# Substitutions in a nanobody against a BLUF domain-containing protein

The target is a BLUF domain-containing protein from Bradyrhizobium.

Target sequence: MFGTWLYVSISTLEENGNDEIAGIRSNEQSRNPELGLTGVLIFSGRHFAQFLEEPDAGLETMKAAIFRDQRHKGVLTLQSQSAERRRYGRWALAYSGRASFIDRVLSEALRDHDGRKLLSYMDHFVADIR

Starting nanobody, numbered sequentially rather than by an antibody scheme: QVQLVESGGGLVQVGGSLRLSCVVSGSNFSTEVVGWYRQAPGKRREMVADIFGDGTTNYAGSVKGRFTISRDNAKKTSYLQMNNVKPEDTGVYYCRLLTLFGYWGQGTQVTVSS

Modelled complex:
Amino acid sequence: MFGTWLYVSISTLEENGNDEIAGIRSNEQSRNPELGLTGVLIFSGRHFAQFLEEPDAGLETMKAAIFRDQRHKGVLTLQSQSAERRRYGRWALAYSGRASFIDRVLSEALRDHDGRKLLSYMDHFVADIR
Amino acid sequence: QVQLVESGGGLVQVGGSLRLSCVVSGSNFSTEVVGWYRQAPGKRREMVADIFGDGTTNYAGSVKGRFTISRDNAKKTSYLQMNNVKPEDTGVYYCRLLTLFGYWGQGTQVTVSS
Repeated sequence: MFGTWLYVSISTLEENGNDEIAGIRSNEQSRNPELGLTGVLIFSGRHFAQFLEEPDAGLETMKAAIFRDQRHKGVLTLQSQSAERRRYGRWALAYSGRASFIDRVLSEALRDHDGRKLLSYMDHFVADIR
Repeated sequence: QVQLVESGGGLVQVGGSLRLSCVVSGSNFSTEVVGWYRQAPGKRREMVADIFGDGTTNYAGSVKGRFTISRDNAKKTSYLQMNNVKPEDTGVYYCRLLTLFGYWGQGTQVTVSS
């Protein structure tokens, strides 16, 4: 069984994401096969969205740490549930940019408290990552 | 660039002690949660302990009372003091920043011999 968590939040970073976002892209996509955490992070310049899955109850500590992370605020849980199988095979920063339609998807998820469209976009971005 | 480097692993006798270190660079360490995890051969990775920026700590039940997690924000380092070690403590120990980005160290091997 895996704990899963989907959230959206408001970034406190500069819209280009500074060195923190750039460092993530070079790092996480190459190093994650055996760590037990999988998921997708999206950064739209003004918002973050993330889907996380972990194989045990350790996700609650991770949630607490992420809620306190100063790189964002206004964290809204869109889904929190158990699953029998992982949705993703690794953890990835699947999108980092300022496309207005991506930021609109994230802001609508935040406004409407509905993550279904967001999750569909995450699946699409992961399918395009090489 | 955020990097985490574990050290201090090695061979230790049952009932002995060992101190692991995790040096973090490229982040504002003082506000971030540091976690220690371990993985034994053929087993799932498990949480061992974590420490928040304010010093709040949590421990897995299997290590409570024997292990102590601490941090030195000036040195950007977390420590895991392992006392009264047991054979089941054998494994690779990893440190992790529990942030929205997720950063891991490379791991350090601890082997408990009888």

All structures and binding effects here are computed predictions that only experiments could confirm.

## 1. T99S

Problem: What happens when T99S removes a methyl group from the binder's CDR3?

Solution: The mutant ranks about the same, so the starting design remains the running best. Threonine and serine both only graze target Met62, Ile66, Asp69 and Arg71. Binder Leu98 loses its packing against target Ala65 at no apparent net cost.

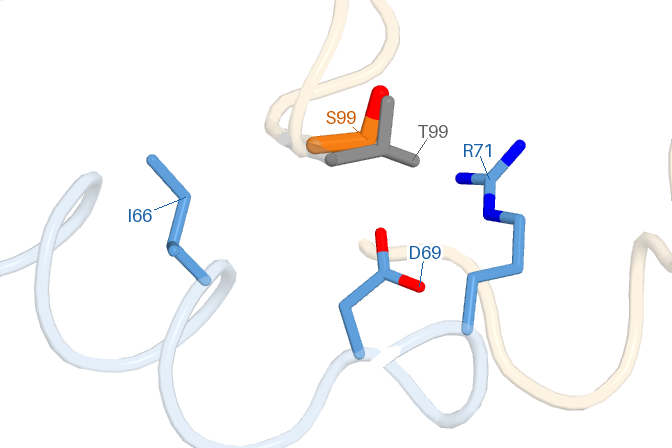
T99S near target Ile66, Asp69 and Arg71, with the old side chain gray, the new one orange and target residues blue. Here and below, any dashes link polar atoms that lie close in one sampled model; a bond that most other predictions lack is treated as absent in the text.

## 2. L100R and G102K

Problem: How does the binder fare when L100R and G102K add two positive charges to CDR3?

Solution: It ranks far worse. Binder Leu100 normally lies against target Leu41, Phe48, Ile66, Asp69 and His72, while Gly102 skims target Glu28. Neither replacement can be placed reliably. Charge may suit the leucine's partly hydrophobic site poorly, but either substitution could be responsible.

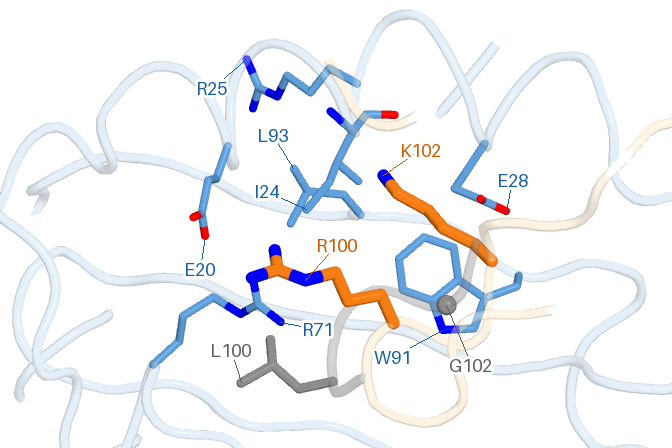
L100R and G102K laid onto the earlier pose, with target residues including Ile24, Glu28 and Arg71.

## 3. D54S

Problem: D54S trades a carboxylate in the binder's CDR2 for a hydroxyl. What follows?

Solution: The mutant underperforms in silico and is dropped. Binder Asp54 makes only marginal contact with target Arg68, and the serine's position is uncertain. Losing an attraction between opposite charges, which does not require tight packing, is a plausible cause.

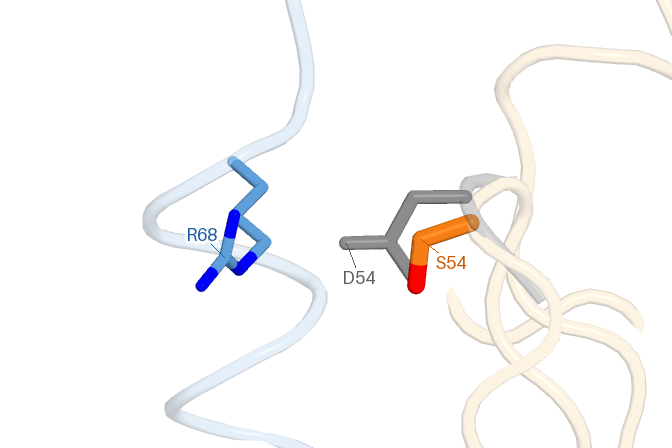
D54S beside target Arg68.

## 4. T31P

Problem: What is the effect of T31P, which puts a proline in the binder's CDR1?

Solution: The mutant is superior by the score and becomes the running best. Both residues merely brush target Gln70, so direct contacts do not explain the gain. Elsewhere, binder Tyr103 gains packing against target Asn27, and binder Glu32 approaches the like-charged target Asp69. Proline may help by restricting the loop's shape.

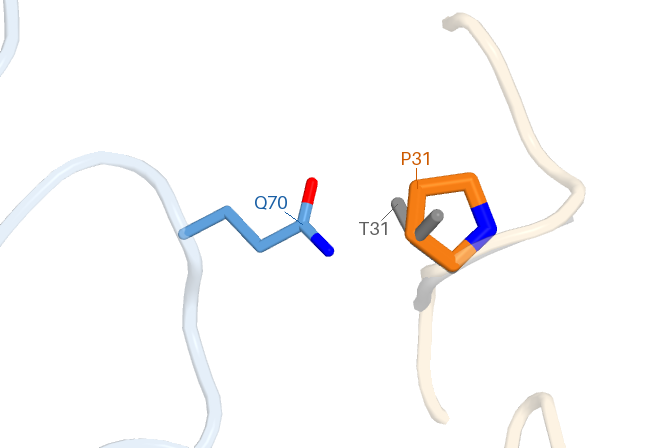
T31P beside target Gln70.

## 5. L98F

Problem: L98F replaces an aliphatic CDR3 side chain with an aromatic one. How does it compare?

Solution: It ranks worse than the running best. Binder Leu98 rests against Thr61 and Met62 on a target helix, whereas phenylalanine has no dependable placement. The larger, rigid ring may fit this surface less well.

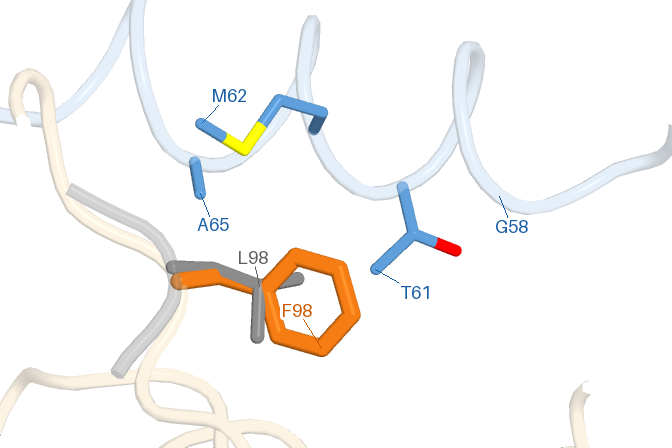
L98F with target Gly58, Thr61, Met62 and Ala65.

## 6. D54N and Y103R

Problem: What comes of combining D54N in CDR2 with Y103R in CDR3?

Solution: The pair is far inferior by the score. In the running best, binder Asp54 forms a salt bridge with target Arg68, and Tyr103 leans on target Asn27. Neither new residue is modelled with confidence. Neutral asparagine cannot keep the salt bridge and arginine lacks the aromatic ring, so both may contribute.

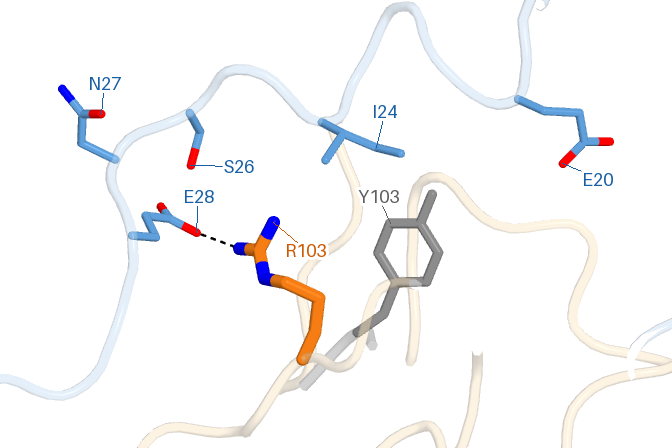
Y103R with target residues including Glu20, Ile24 and Asn27.

## 7. R96H and L98A

Problem: R96H and L98A shorten two CDR3 side chains. Where does this mutant rank?

Solution: It ranks far worse. Beforehand, binder Arg96 makes a salt bridge to target Glu54, and Leu98 contacts target Thr61 and Met62. The new contacts are uncertain. Histidine is mostly neutral and alanine has little reach, suggesting losses of both charge pairing and packing, in unknown proportions.

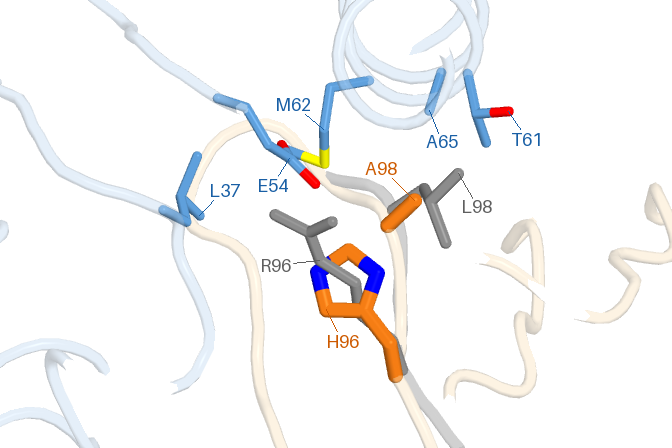
R96H and L98A with target Leu37, Glu54, Thr61, Met62 and Ala65.

## 8. T99D and L100H

Problem: How does CDR3 respond to the more polar pair T99D and L100H?

Solution: The mutant underperforms heavily in silico, with neither residue reliably located. Binder Thr99 lies at the edge of target Asp69, which could repel an aspartate. Histidine may also match target Leu41 and Phe48 less well than binder Leu100 does. The two effects cannot be separated.

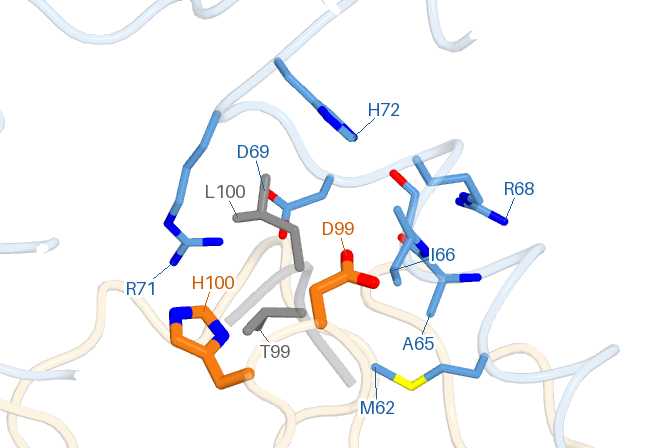
T99D and L100H laid onto the earlier pose, with target residues including Ile66, Asp69 and His72.

## 9. F101H

Problem: F101H exchanges one aromatic ring for another in CDR3. What is the result?

Solution: By the score, the mutant is far inferior. Binder Phe101 nestles among target Ile21, Ile24, Leu41 and Phe48, also touching Glu20 and Arg71. Histidine has no well-defined position. Its polar ring probably gains too little in this largely hydrophobic pocket to repay the cost of shedding water.

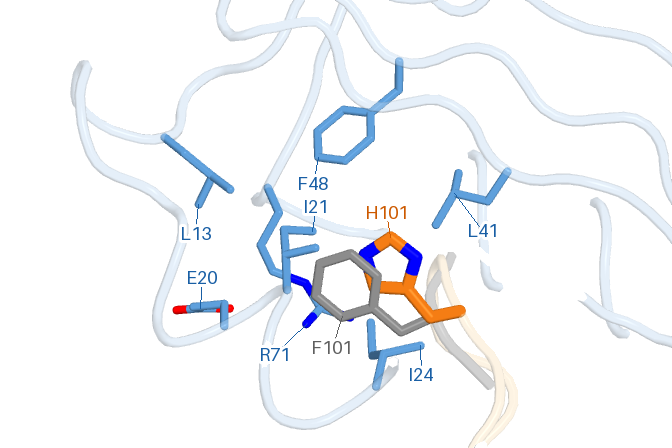
F101H with target residues including Ile21, Ile24, Leu41 and Phe48.

## 10. L100F and Y103P

Problem: What do L100F and Y103P do together in CDR3?

Solution: They rank far worse. The contacts of binder Leu100 around target Leu41 and Phe48, and of Tyr103 with target Asn27, give way to an uncertain arrangement. Phenylalanine may be too bulky, or proline may distort the backbone while removing the tyrosine's packing.

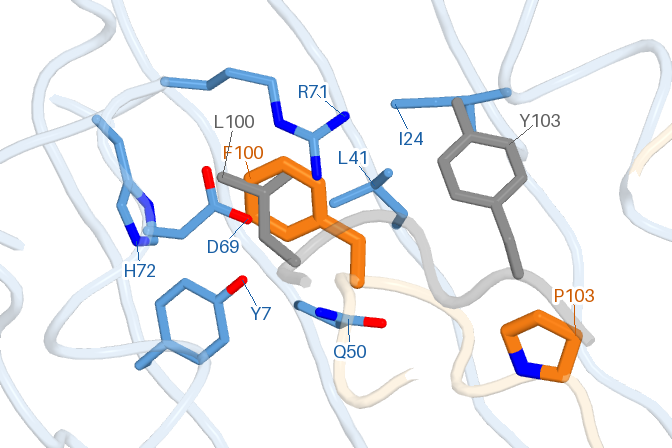
L100F and Y103P with target residues including Ile24, Leu41, Gln50 and His72.

## 11. D54N and T99I

Problem: How does D54N in CDR2 perform alongside T99I in CDR3?

Solution: This mutant underperforms by a wide margin in silico, and neither new side chain can be positioned with confidence. Binder position 54 loses the charge that pairs with target Arg68. Isoleucine adds nonpolar bulk where Thr99 lightly meets target Asp69 and Arg71. Either change could account for the drop.

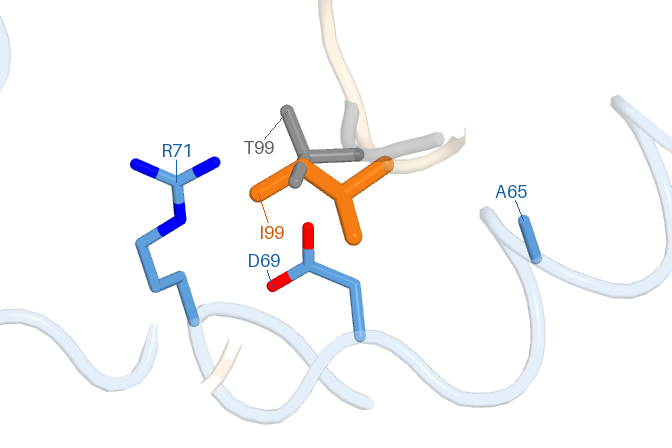
T99I near target Ala65, Asp69 and Arg71.

## 12. L100I

Problem: L100I moves the branch point of a CDR3 side chain. Does the ranking change?

Solution: The mutant outperforms the running best in silico and is carried forward with T31P. Binder Ile100 keeps the packing against target Leu41, Phe48, Asp69 and His72, and the backbone hydrogen bonds to Gln50 and Asp69. It trades target Ile66 for Arg71, and binder Glu32 no longer sits close to target Asp69. A better fit or reduced repulsion may explain the gain.

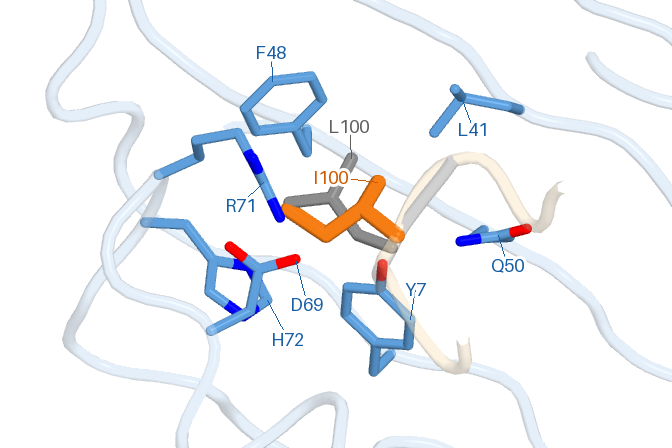
L100I with target residues including Leu41, Phe48, Gln50, Asp69 and Arg71.

## 13. Y103S

Problem: Y103S keeps a hydroxyl at the end of CDR3 but removes the ring. How does it fare?

Solution: It is inferior by the score. Binder Tyr103 lies against target Asn27, while serine makes no lasting target contact. Binder framework residues Tyr94 and Trp104 also lose their packing with target Leu35, suggesting that the ring helps seat the neighboring framework.

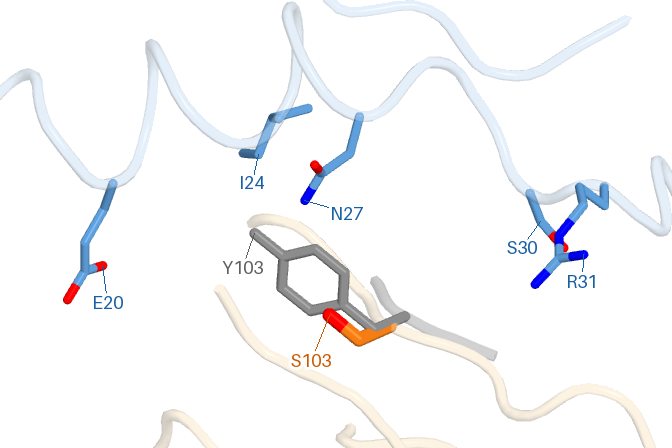
Y103S with target Glu20, Ile24, Asn27, Ser30 and Arg31.

## 14. D50N and T99S

Problem: What happens when D50N neutralizes a CDR2 charge and T99S trims CDR3?

Solution: The mutant ranks better, and both substitutions join the running best. Binder position 50 loosens its contact with target Thr61, while position 99 keeps the same faint contacts. Binder Leu98 loses contact with target Ala65, but new hydrogen bonds link the backbones of binder Gly102 and Trp104 to target Ser30 and Asn27, respectively, and binder Tyr103 to the backbone of target Glu20.

These bonds may underlie the gain. T99S alone is neutral in mutant 1, but the background differs, so D50N cannot take sole credit.

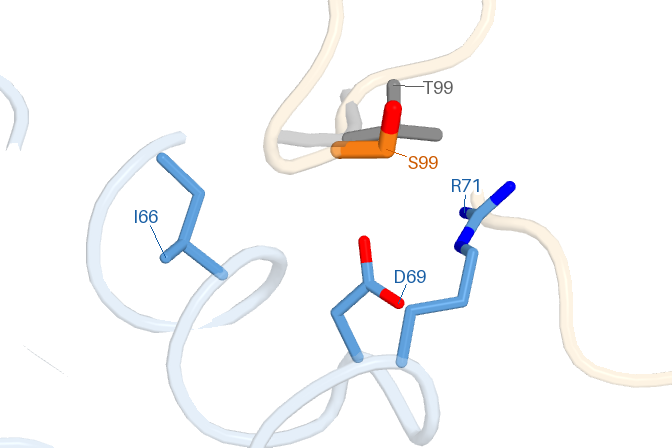
T99S with target Ile66, Asp69 and Arg71.

## 15. S99V

Problem: S99V puts a branched, nonpolar side chain into CDR3. What is its effect?

Solution: The mutant is far inferior by the score. Where serine makes only glancing contacts, binder Val99 presses against target Asp69. Binder Gly102 loses its hydrogen bond to target Ser30, and Trp104 its packing with target Gln29. Nonpolar bulk beside a carboxylate may be unfavorable and shift the loop, so an added contact need not be a benefit.

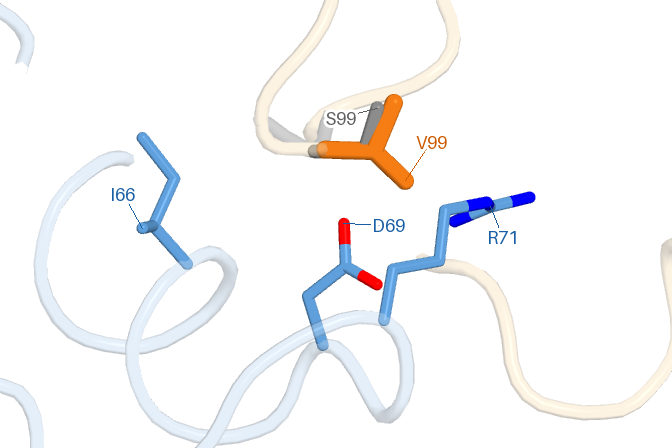
S99V with target Ile66, Asp69 and Arg71.

## 16. R96D and G102A

Problem: In CDR3, R96D reverses a charge and G102A adds a methyl group. How does the pair rank?

Solution: It ranks worse. Binder Arg96 by now only skims target Leu37 and Met62, and aspartate finds no stable partner. Ala102 gains packing with target Trp91 but lacks glycine's backbone hydrogen bond to target Ser30. Hydrogen bonds from binder Gln1, Tyr103 and Trp104 to the target also disappear, suggesting a wider shift that either substitution could cause.

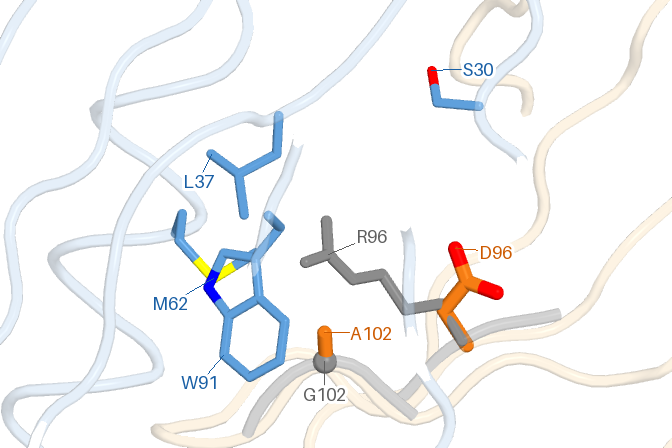
R96D and G102A with target Ser30, Leu37, Met62 and Trp91.

## 17. E32R and F101G

Problem: What results from E32R in CDR1 together with F101G in CDR3?

Solution: The mutant underperforms in silico. Binder Glu32's salt bridge to target Arg71 becomes a close approach of two positive charges. Gly101 vacates the phenylalanine's pocket, hardly reaching target Ile24 and Arg71. Binder Asn50 gains packing with target Thr61, but Ile100 loses contact with target Arg71, and binder Gly102 and Tyr103 lose hydrogen bonds. Repulsion and the emptied pocket may both contribute.

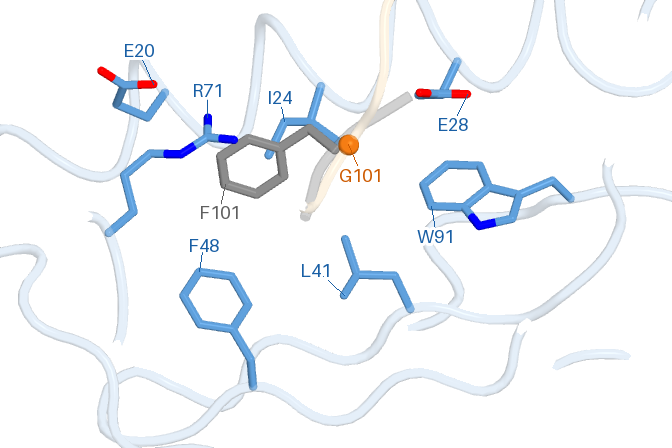
F101G with target residues including Ile24, Leu41, Phe48 and Arg71.

## The final design and what the target wants

The overall best is mutant 14, carrying T31P, D50N, T99S and L100I. It ranks far better than the starting design, and its interface is predicted with moderate confidence.

Final sequence: QVQLVESGGGLVQVGGSLRLSCVVSGSNFSPEVVGWYRQAPGKRREMVANIFGDGTTNYAGSVKGRFTISRDNAKKTSYLQMNNVKPEDTGVYYCRLLSIFGYWGQGTQVTVSS

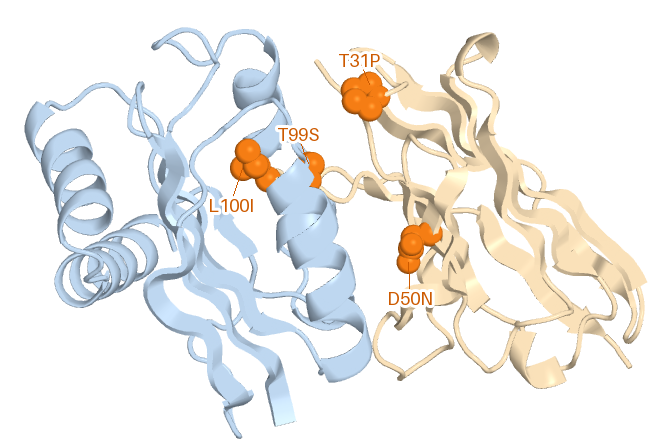
The final complex, with the target pale blue, the binder pale orange and side chains that differ from the start as orange spheres.

The predictions favor a hydrophobic CDR3 anchor against target Leu41 and Phe48: isoleucine ahead of leucine at binder position 100, and phenylalanine at 101. Around it they favor leucine at 98 against target Met62, a small hydroxyl side chain at 99, and tyrosine at 103. Binder Gly102 and framework Trp104 add backbone hydrogen bonds to target Ser30 and Asn27.

Outside CDR3, the favored design keeps acidic residues at binder positions 32 and 54, facing target Arg71 and Arg68. It also has proline at 31 and asparagine at 50, the latter tested only with T99S.

The predictions disfavor histidine at binder position 101, valine at 99, phenylalanine at 98 and serine at 54 or 103. Charged or aromatic residues at 100, larger residues at 102 and replacements for Arg96 also look best avoided, although that evidence comes only from paired substitutions.